# Binder variants against an ACT domain-containing protein

The target was an ACT domain-containing protein.

Target sequence: MTSPRHVPESGSGRAPRSGGVTDLDVLLGALTPQLTPDPMVYAVVQDGRVPTGSFATVEEAEGLTVVLDQRSADREGLGYDHVAALITLQVHSALEAVGLTAAVSTALAARGISCNVIAGAYHDHLLVPWNRRAEAMAALEALRAG

Starting minibinder sequence: DDVLDRFLYLDVDEFTNEDLSGNVEALFFYFLRNKERFTKKDVEKTVIVYETFVEKAKDPEIRAAAEQKDAEAREYLALFDQ

The two are predicted to dock like this:
């Protein structure tokens, strides 16, 4: 007996693409960027202990990279060089959003805003420089509008 | 307006010149695209943000750009009074 749930209908059982929207302009119109209010940082944890509430981890040869809110990093005594803003794209169609990720990254890059993408099971998450967060949100709103 | 509020809450003291220049230009593009739907309060917020950008600018060219945009926003604000 196989349990080949090797994908993705996990969570809400993400519906098959029955009549789904594939037009990039329509997907951009549904772009709903949401800015997390707390600043985020990248830290490296040497002891393997992931702070509670960490957003993401990446295991690397140099140690465990952790993306977490700045306040928690400061409380844990973790060093970091960059302070970032986390923007979550609330649109629900990761498969139909392949062109969406490229369009978003290109729009921010055209304005000189660095953008790191973390793809979640349901949403893409953007990390942009903290001081450029208002600019990034304005750019995403302009992209949505047209 | 949520976008204007995000500009209002920036801690500009921590900005590099590149940070400030980007925000000066981005707010102006947002203002130009949206000014016909802005309330008087929205335009007042825009002016307040540019006054902060002018005050904090260390680079003369960035300060001059912010001053020009401040003046344009103030000119538009004056239309709400007559």
């Amino acid at each position: 007996m196989t349990s080949p749930r090797h994908v993705p209908e996990s969570g809400s059982g993400r519906a098959p693409r029955s009549g789904g929207v594939t037009d990039l302009d329509v997907l951009l119109g549904a772009l709903t960027p949401q800015l997390t209010p707390d600043p985020m940082v990248y830290a490296v944890v040497q002891d393997g202990r992931v702070p509670t509430g960490s957003f993401a981890t990446v295991e690397e040869a140099e140690g465990l990279t952790v993306v977490l809110d700045q306040r928690s990093a400061d409380r844990e005594g973790l060093g970091y060089d960059h302070v970032a803003a986390l923007i979550t794209l609330q649109v629900h169609s990761a498969l139909e959003a392949v062109g969406l990720t490229a369009a978003v990254s290109t729009a921010l890059a055209a304005r000189g805003i660095s953008c790191n993408v973390i793809a979640g099971a349901y949403h893409d998450h953007l990390l942009v420089p903290w001081n450029r967060r208002a600019e990034a949100m304005a750019a995403l709103e302009a992209l949505r509008a047209g | 307006d949520d976008v204007l509020d995000r500009f209002l809450y920036l801690d500009v003291d921590e900005f590099t010149n590149e940070d400030l220049s980007g925000n000066v230009e981005a707010l102006f593009f947002y203002f130009l695209r949206n000014k016909e739907r802005f309330t008087k309060k929205d335009v007042e917020k825009t002016v307040i943000v540019y006054e902060t950008f002018v005050e904090k600018a260390k680079d003369p060219e960035i300060r001059a750009a912010a001053e020009q945009k401040d003046a344009e926003a103030r000119e538009y604000l004056a239309l709400f009074d007559q």

All structures and binding effects described here were predicted, and none were measured.

## The helix contacts near target L35, R111 and A142

After the binder swaps R6->E + R33->M, predicted binding improved greatly. In helix 1, R6 had rested against target L35, A134 and M137. E6 kept L35 and A134, while binder V3 picked up M137. In helix 2, R33 had touched target A142, whereas M33 found no steady partner in this model. Removing positive charge near an arginine-rich surface may have helped, though neither swap could be credited alone. Both were carried forward.

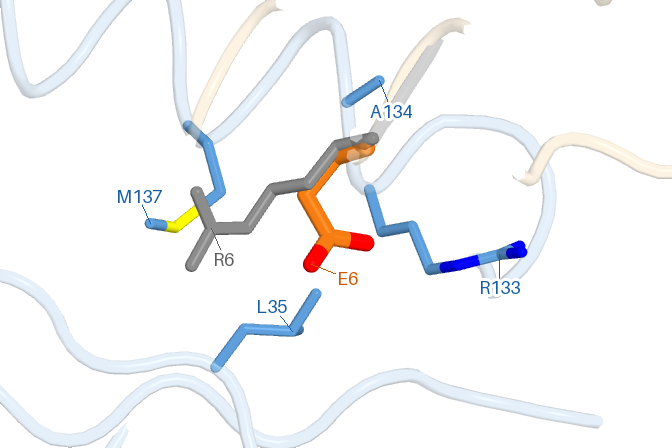
R6->E, with the old side chain in gray, the new one in orange, and target L35, R133, A134 and M137 in blue. Dashes in these pictures mark polar contacts in a single prediction; the discussion ignores those that don't recur across predictions.

For Y9->D + F29->E, the predicted result was a gain over the best design so far. Position 9, in helix 1, only grazed target R133 with either residue. In helix 2, F29 had leaned on target R111, and E29 formed a salt bridge with it, while binder Y30 gained contact with target E141. Pairing the arginine with an acid was a plausible source of the gain, although the swaps were not separated. Both were kept.

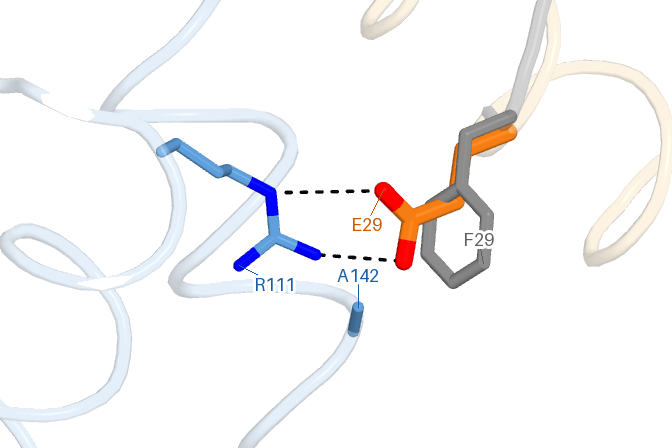
F29->E beside target R111 and A142.

## Around the target loop at N131 and R132

The swaps D19->N + E29->S were predicted to weaken binding severely and were dropped. D19, in helix 2, had hydrogen-bonded to target N131 and lain against both N131 and R132, and E29 had paired with target R111. The variant could not be placed reliably, so its contacts were unknown. Each swap removed a negative charge beside a target arginine, which may explain the loss.

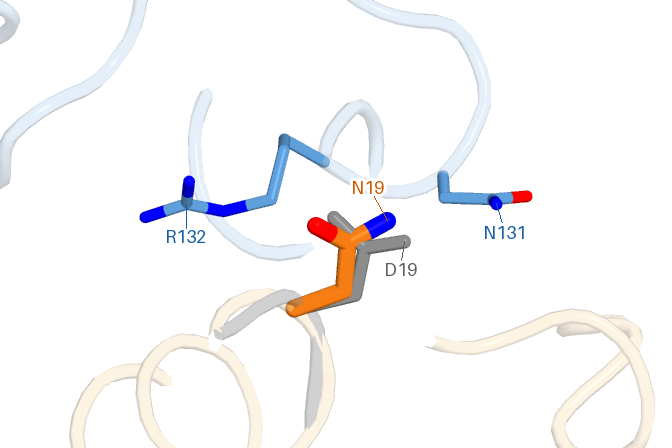
D19->N, overlaid on the earlier design's pose, with target N131 and R132.

Modelled binding after G22->Q + V24->Y deteriorated sharply, and the pair was not kept. G22, in helix 2, had lightly brushed target R132 and E135. Q22 lay against R132 and hydrogen-bonded to it, but binder D19 lost its contact with that arginine. Position 24 had no lasting target contact either way. The glutamine may have disturbed the fit of the target loop, or the tyrosine may have affected the binder's own fold.

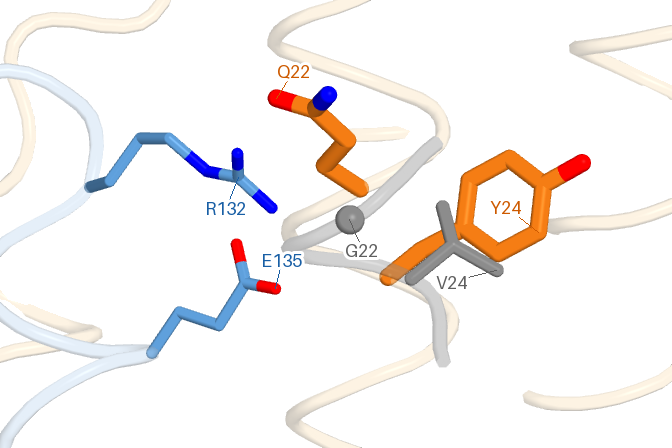
G22->Q + V24->Y, shown with target R132 and E135.

The E14->D variant came out level with the best design so far in predicted binding. This position, in the binder's loop, made only glancing contact with target N131 before and after. Shortening the side chain while preserving its charge apparently mattered little, and E14 stayed.

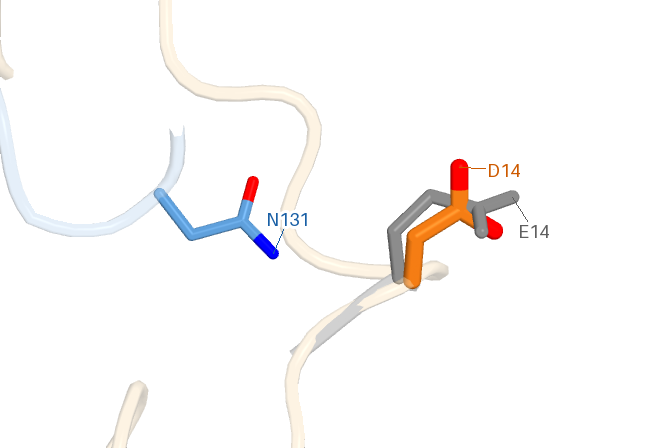
E14->D near target N131.

With D19->E + Y30->V, the prediction was for far weaker binding, so neither swap was retained. D19 had held target N131 and R132, and Y30, further along helix 2, had covered target A138 and E141. No dependable model of the complex emerged. Glutamate preserved the charge, so its extra length, the loss of the aromatic ring at position 30, or both could have been responsible.

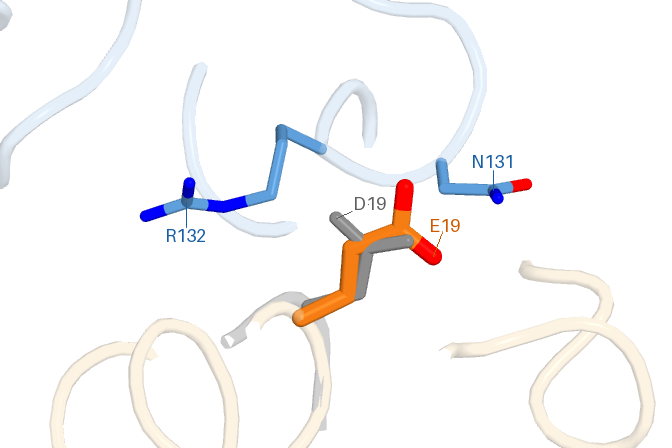
D19->E, superimposed on the earlier design's pose, beside target N131 and R132.

## The nonpolar patches at target L35 and A142

Predicted binding improved after E6->V. E6 had touched target L35 and A134 and, in the best design so far, formed a salt bridge with target R133. V6 gave up the salt bridge and nestled against L35, R133 and A134. A compact nonpolar side chain seemed to suit this patch better than a charged one, perhaps because even arginine offers a hydrocarbon stem to rest on. V6 was carried forward.

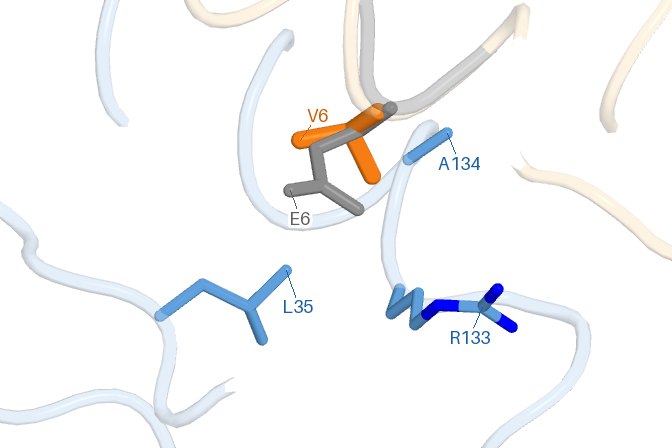
E6->V among target L35, R133 and A134.

For V6->A + M33->K, the computed result was a loss in binding, and the pair was set aside. A6 still reached target A134 but no longer L35 or R133. M33, which sat against target A142 in the best design so far, became a lysine that hardly met it. A backbone hydrogen bond from binder E14 to target N131, present in that design, also disappeared. Reduced nonpolar contact at either site, or the added positive charge, could account for the loss.

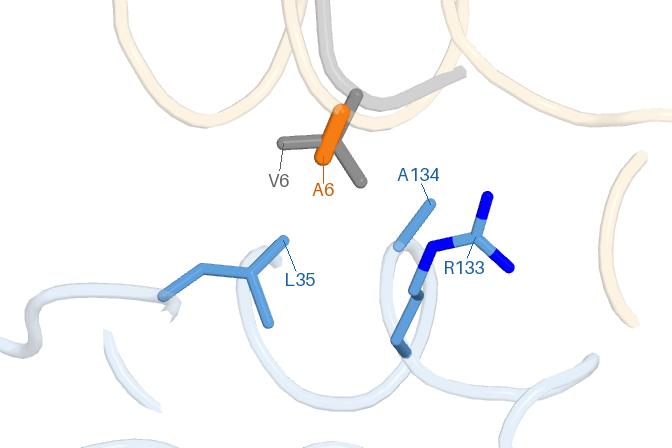
V6->A with target L35, R133 and A134.

The swaps V6->W + E18->S were predicted to weaken binding and were not adopted. W6 kept target L35 and A134 but exchanged R133 for P37, and binder E14 lost its backbone bond to target N131. Position 18, in helix 2, only skimmed target R132 as either residue. Tryptophan may have been too bulky for the patch, though removing an acid near R132 could also have contributed.

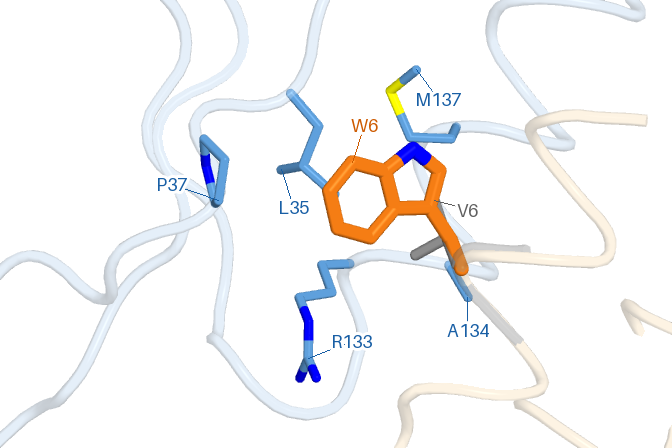
V6->W with target L35, P37, R133, A134 and M137.

After M33->L, modelled binding remained comparable, and M33 was retained. Leucine lay against target A142 as methionine had, consistent with their similar size and nonpolar character. The backbone bond between binder E14 and target N131 vanished here too, which suggested that its loss alone did not explain the poorer results in other trials.

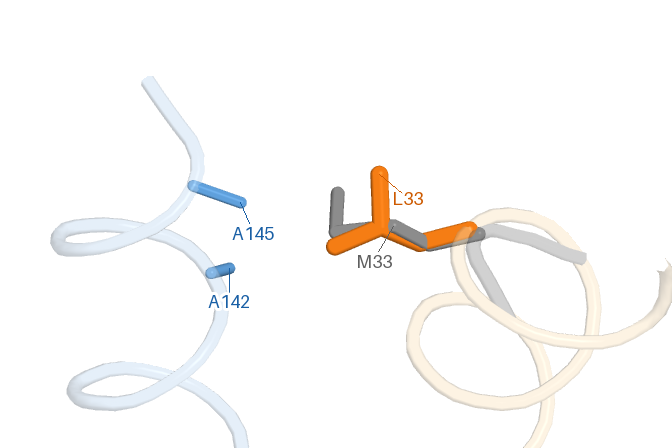
M33->L beside target A142 and A145.

## The surface from target N131 to E135

The G22->K variant showed a loss in predicted binding relative to the best design so far, and G22 stayed. Where glycine had scarcely met target R132 and E135, lysine pressed against R132 and brought like charges together. Repulsion was a plausible cause. Since neutral glutamine at this position had also been part of a poorer variant, a shortage of room may have mattered as well.

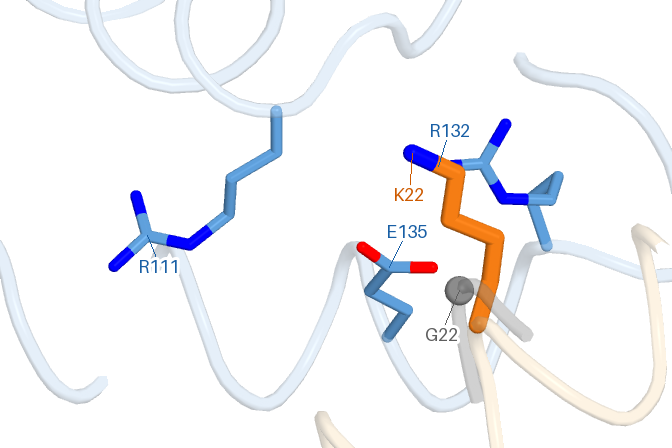
G22->K with target R111, R132 and E135.

With E14->R + F15->H, the prediction was for essentially unchanged binding, and the pair was not taken up. In the binder's loop, R14 preserved the backbone hydrogen bond to target N131, an interaction that needs no particular side chain. H15 rested on N131 much as F15 had, suggesting that one flat ring could stand in for another. Binder N23 gained a hydrogen bond to the backbone of target E135, with no evident net benefit.

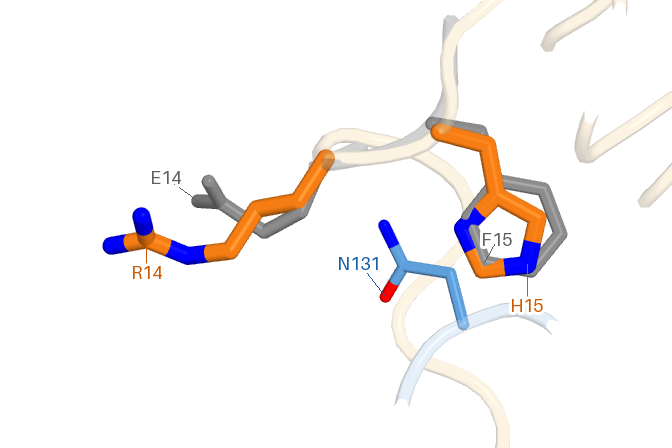
E14->R + F15->H around target N131.

Computed binding after N23->K deteriorated greatly, and the swap was discarded. N23, in helix 2, had hydrogen-bonded to the backbone of target N131. K23 kept that bond and lay against target E135 in a salt bridge, but it also brought its charge close to target R132. Binder D9 lost the salt bridge and backbone hydrogen bond it made with target R133 in the best design so far, and binder E14 lost its bond to N131. The longer, positive side chain probably unsettled the region by more than its new salt bridge could repay.

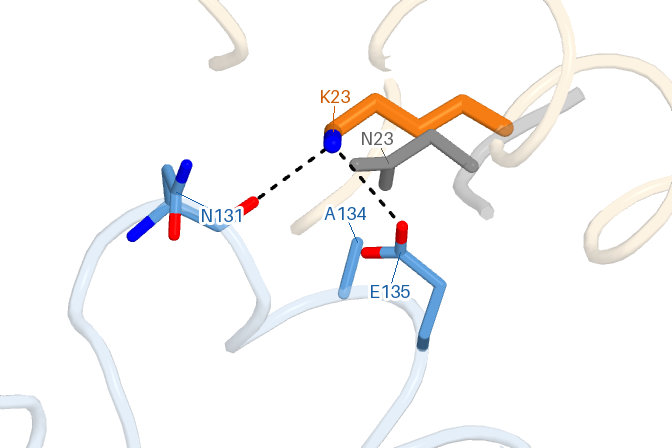
N23->K with target N131, A134 and E135.

For V6->A + G22->P, the predicted result was a large loss, and neither swap was kept. V6 had contacted target L35, R133 and A134, and G22 had sat at the edge of target R132 and E135. The variant's position on the target was too uncertain to assign new contacts. Proline lacks the backbone hydrogen that a helix uses for bonding and may have distorted helix 2, adding to any cost of the smaller residue at position 6.

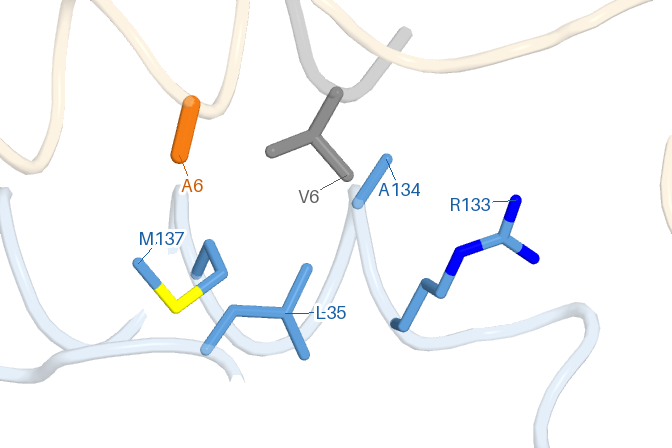
V6->A, overlaid on the earlier design's pose, with target L35, R133, A134 and M137.

## Along the target helix from R133 to A142

The swaps F7->L + F15->P were predicted to weaken binding greatly and were left out. In helix 1, L7 still touched target A134 as F7 had, but P15 retained little of the phenylalanine's contact with target N131. Elsewhere, binder D9 lost its salt bridge to target R133, binder E14 its backbone bond to N131, and binder Y30 its contact with target A138. Such scattered losses would fit a loop reshaped by proline, although the smaller residue at position 7 could have played a part.

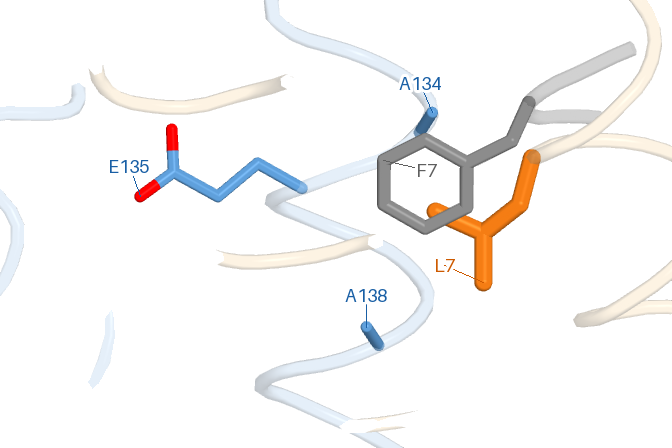
F7->L beside target A134, E135 and A138.

Predicted binding after M33->I remained comparable, so M33 stayed. Isoleucine only brushed target A142, against which methionine had rested. Together with the leucine trial, this suggested that the position accepted several nonpolar shapes and did not depend on a close fit to A142.

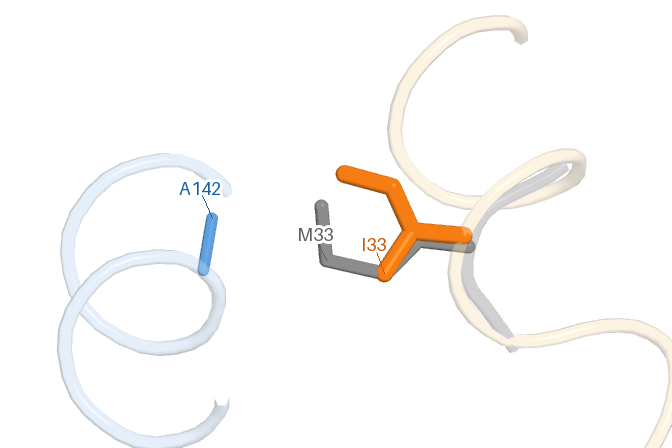
M33->I near target A142.

The F15->K + Y30->F variant fell far below the best design so far in modelled binding and was dropped. K15 replaced the ring's contact on target N131 with a hydrogen bond to that residue's backbone. F30 kept the tyrosine's contact with target A138 and also reached target E141. Binder D9 lost its salt bridge and backbone bond to target R133, and binder E14 lost its bond to N131. The contacts pointed more toward the loss of the ring at position 15, but a role for the tyrosine hydroxyl could not be excluded.

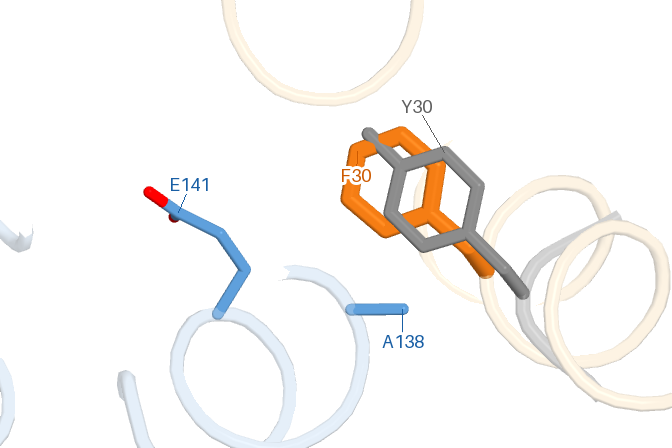
Y30->F with target A138 and E141.

With V6->I + D9->E, the prediction was for about the same binding, and the pair was not carried forward. I6 kept target L35 and A134 and touched M137 in place of R133. E9 made only slight contact with target R133, giving up the salt bridge and backbone hydrogen bond of D9. Either those bonds contributed little or the isoleucine made up for them.

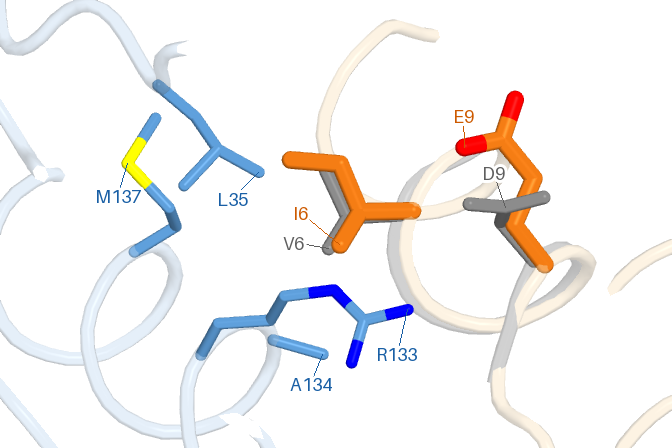
V6->I + D9->E with target L35, R133, A134 and M137.

## The whole interface

The best design overall differed from the start by R6->V + Y9->D + F29->E + R33->M, with position 6 reached by way of glutamate. Its predicted binding was far better than that of the starting design, and its interface was modelled with confidence.

Final sequence: DDVLDVFLDLDVDEFTNEDLSGNVEALFEYFLMNKERFTKKDVEKTVIVYETFVEKAKDPEIRAAAEQKDAEAREYLALFDQ

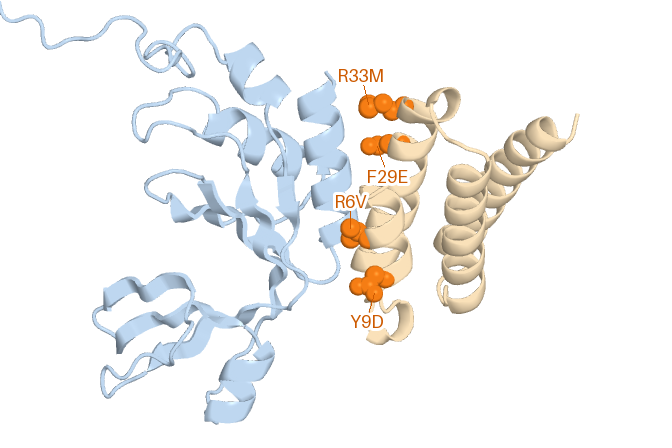
The final complex, with the target in pale blue, the binder in pale orange and the side chains that differ from the start as orange spheres.

The predictions favored a binder that covered the target's nonpolar surface and placed acids near its arginines. Binder V3, V6, F7 and L10 together covered target L35, A134, M137 and A138, while binder A26, Y30 and M33 followed the target helix from E135 to A142. Position 6 did best with a medium-sized, branched nonpolar residue, whereas alanine and tryptophan appeared only in poorer paired swaps. Methionine, leucine and isoleucine served about equally at position 33.

At target N131 and R132, the favored binder residues were a ring at position 15, aspartate at 19, glycine at 22 and asparagine at 23. Binder E29 paired with target R111 and binder D9 with target R133, though the latter pairing appeared less essential. Support for positions 7, 9, 15, 19, 29 and 30 came only from paired swaps and was less certain.

The predictions argued most directly against lysine at binder positions 22 and 23, close to target R132, and more tentatively against proline at 15 or 22 and against removing the acids at 19 and 29. Variants that added a hydrogen bond or salt bridge while disturbing the existing contacts around the target loop were predicted to bind less well.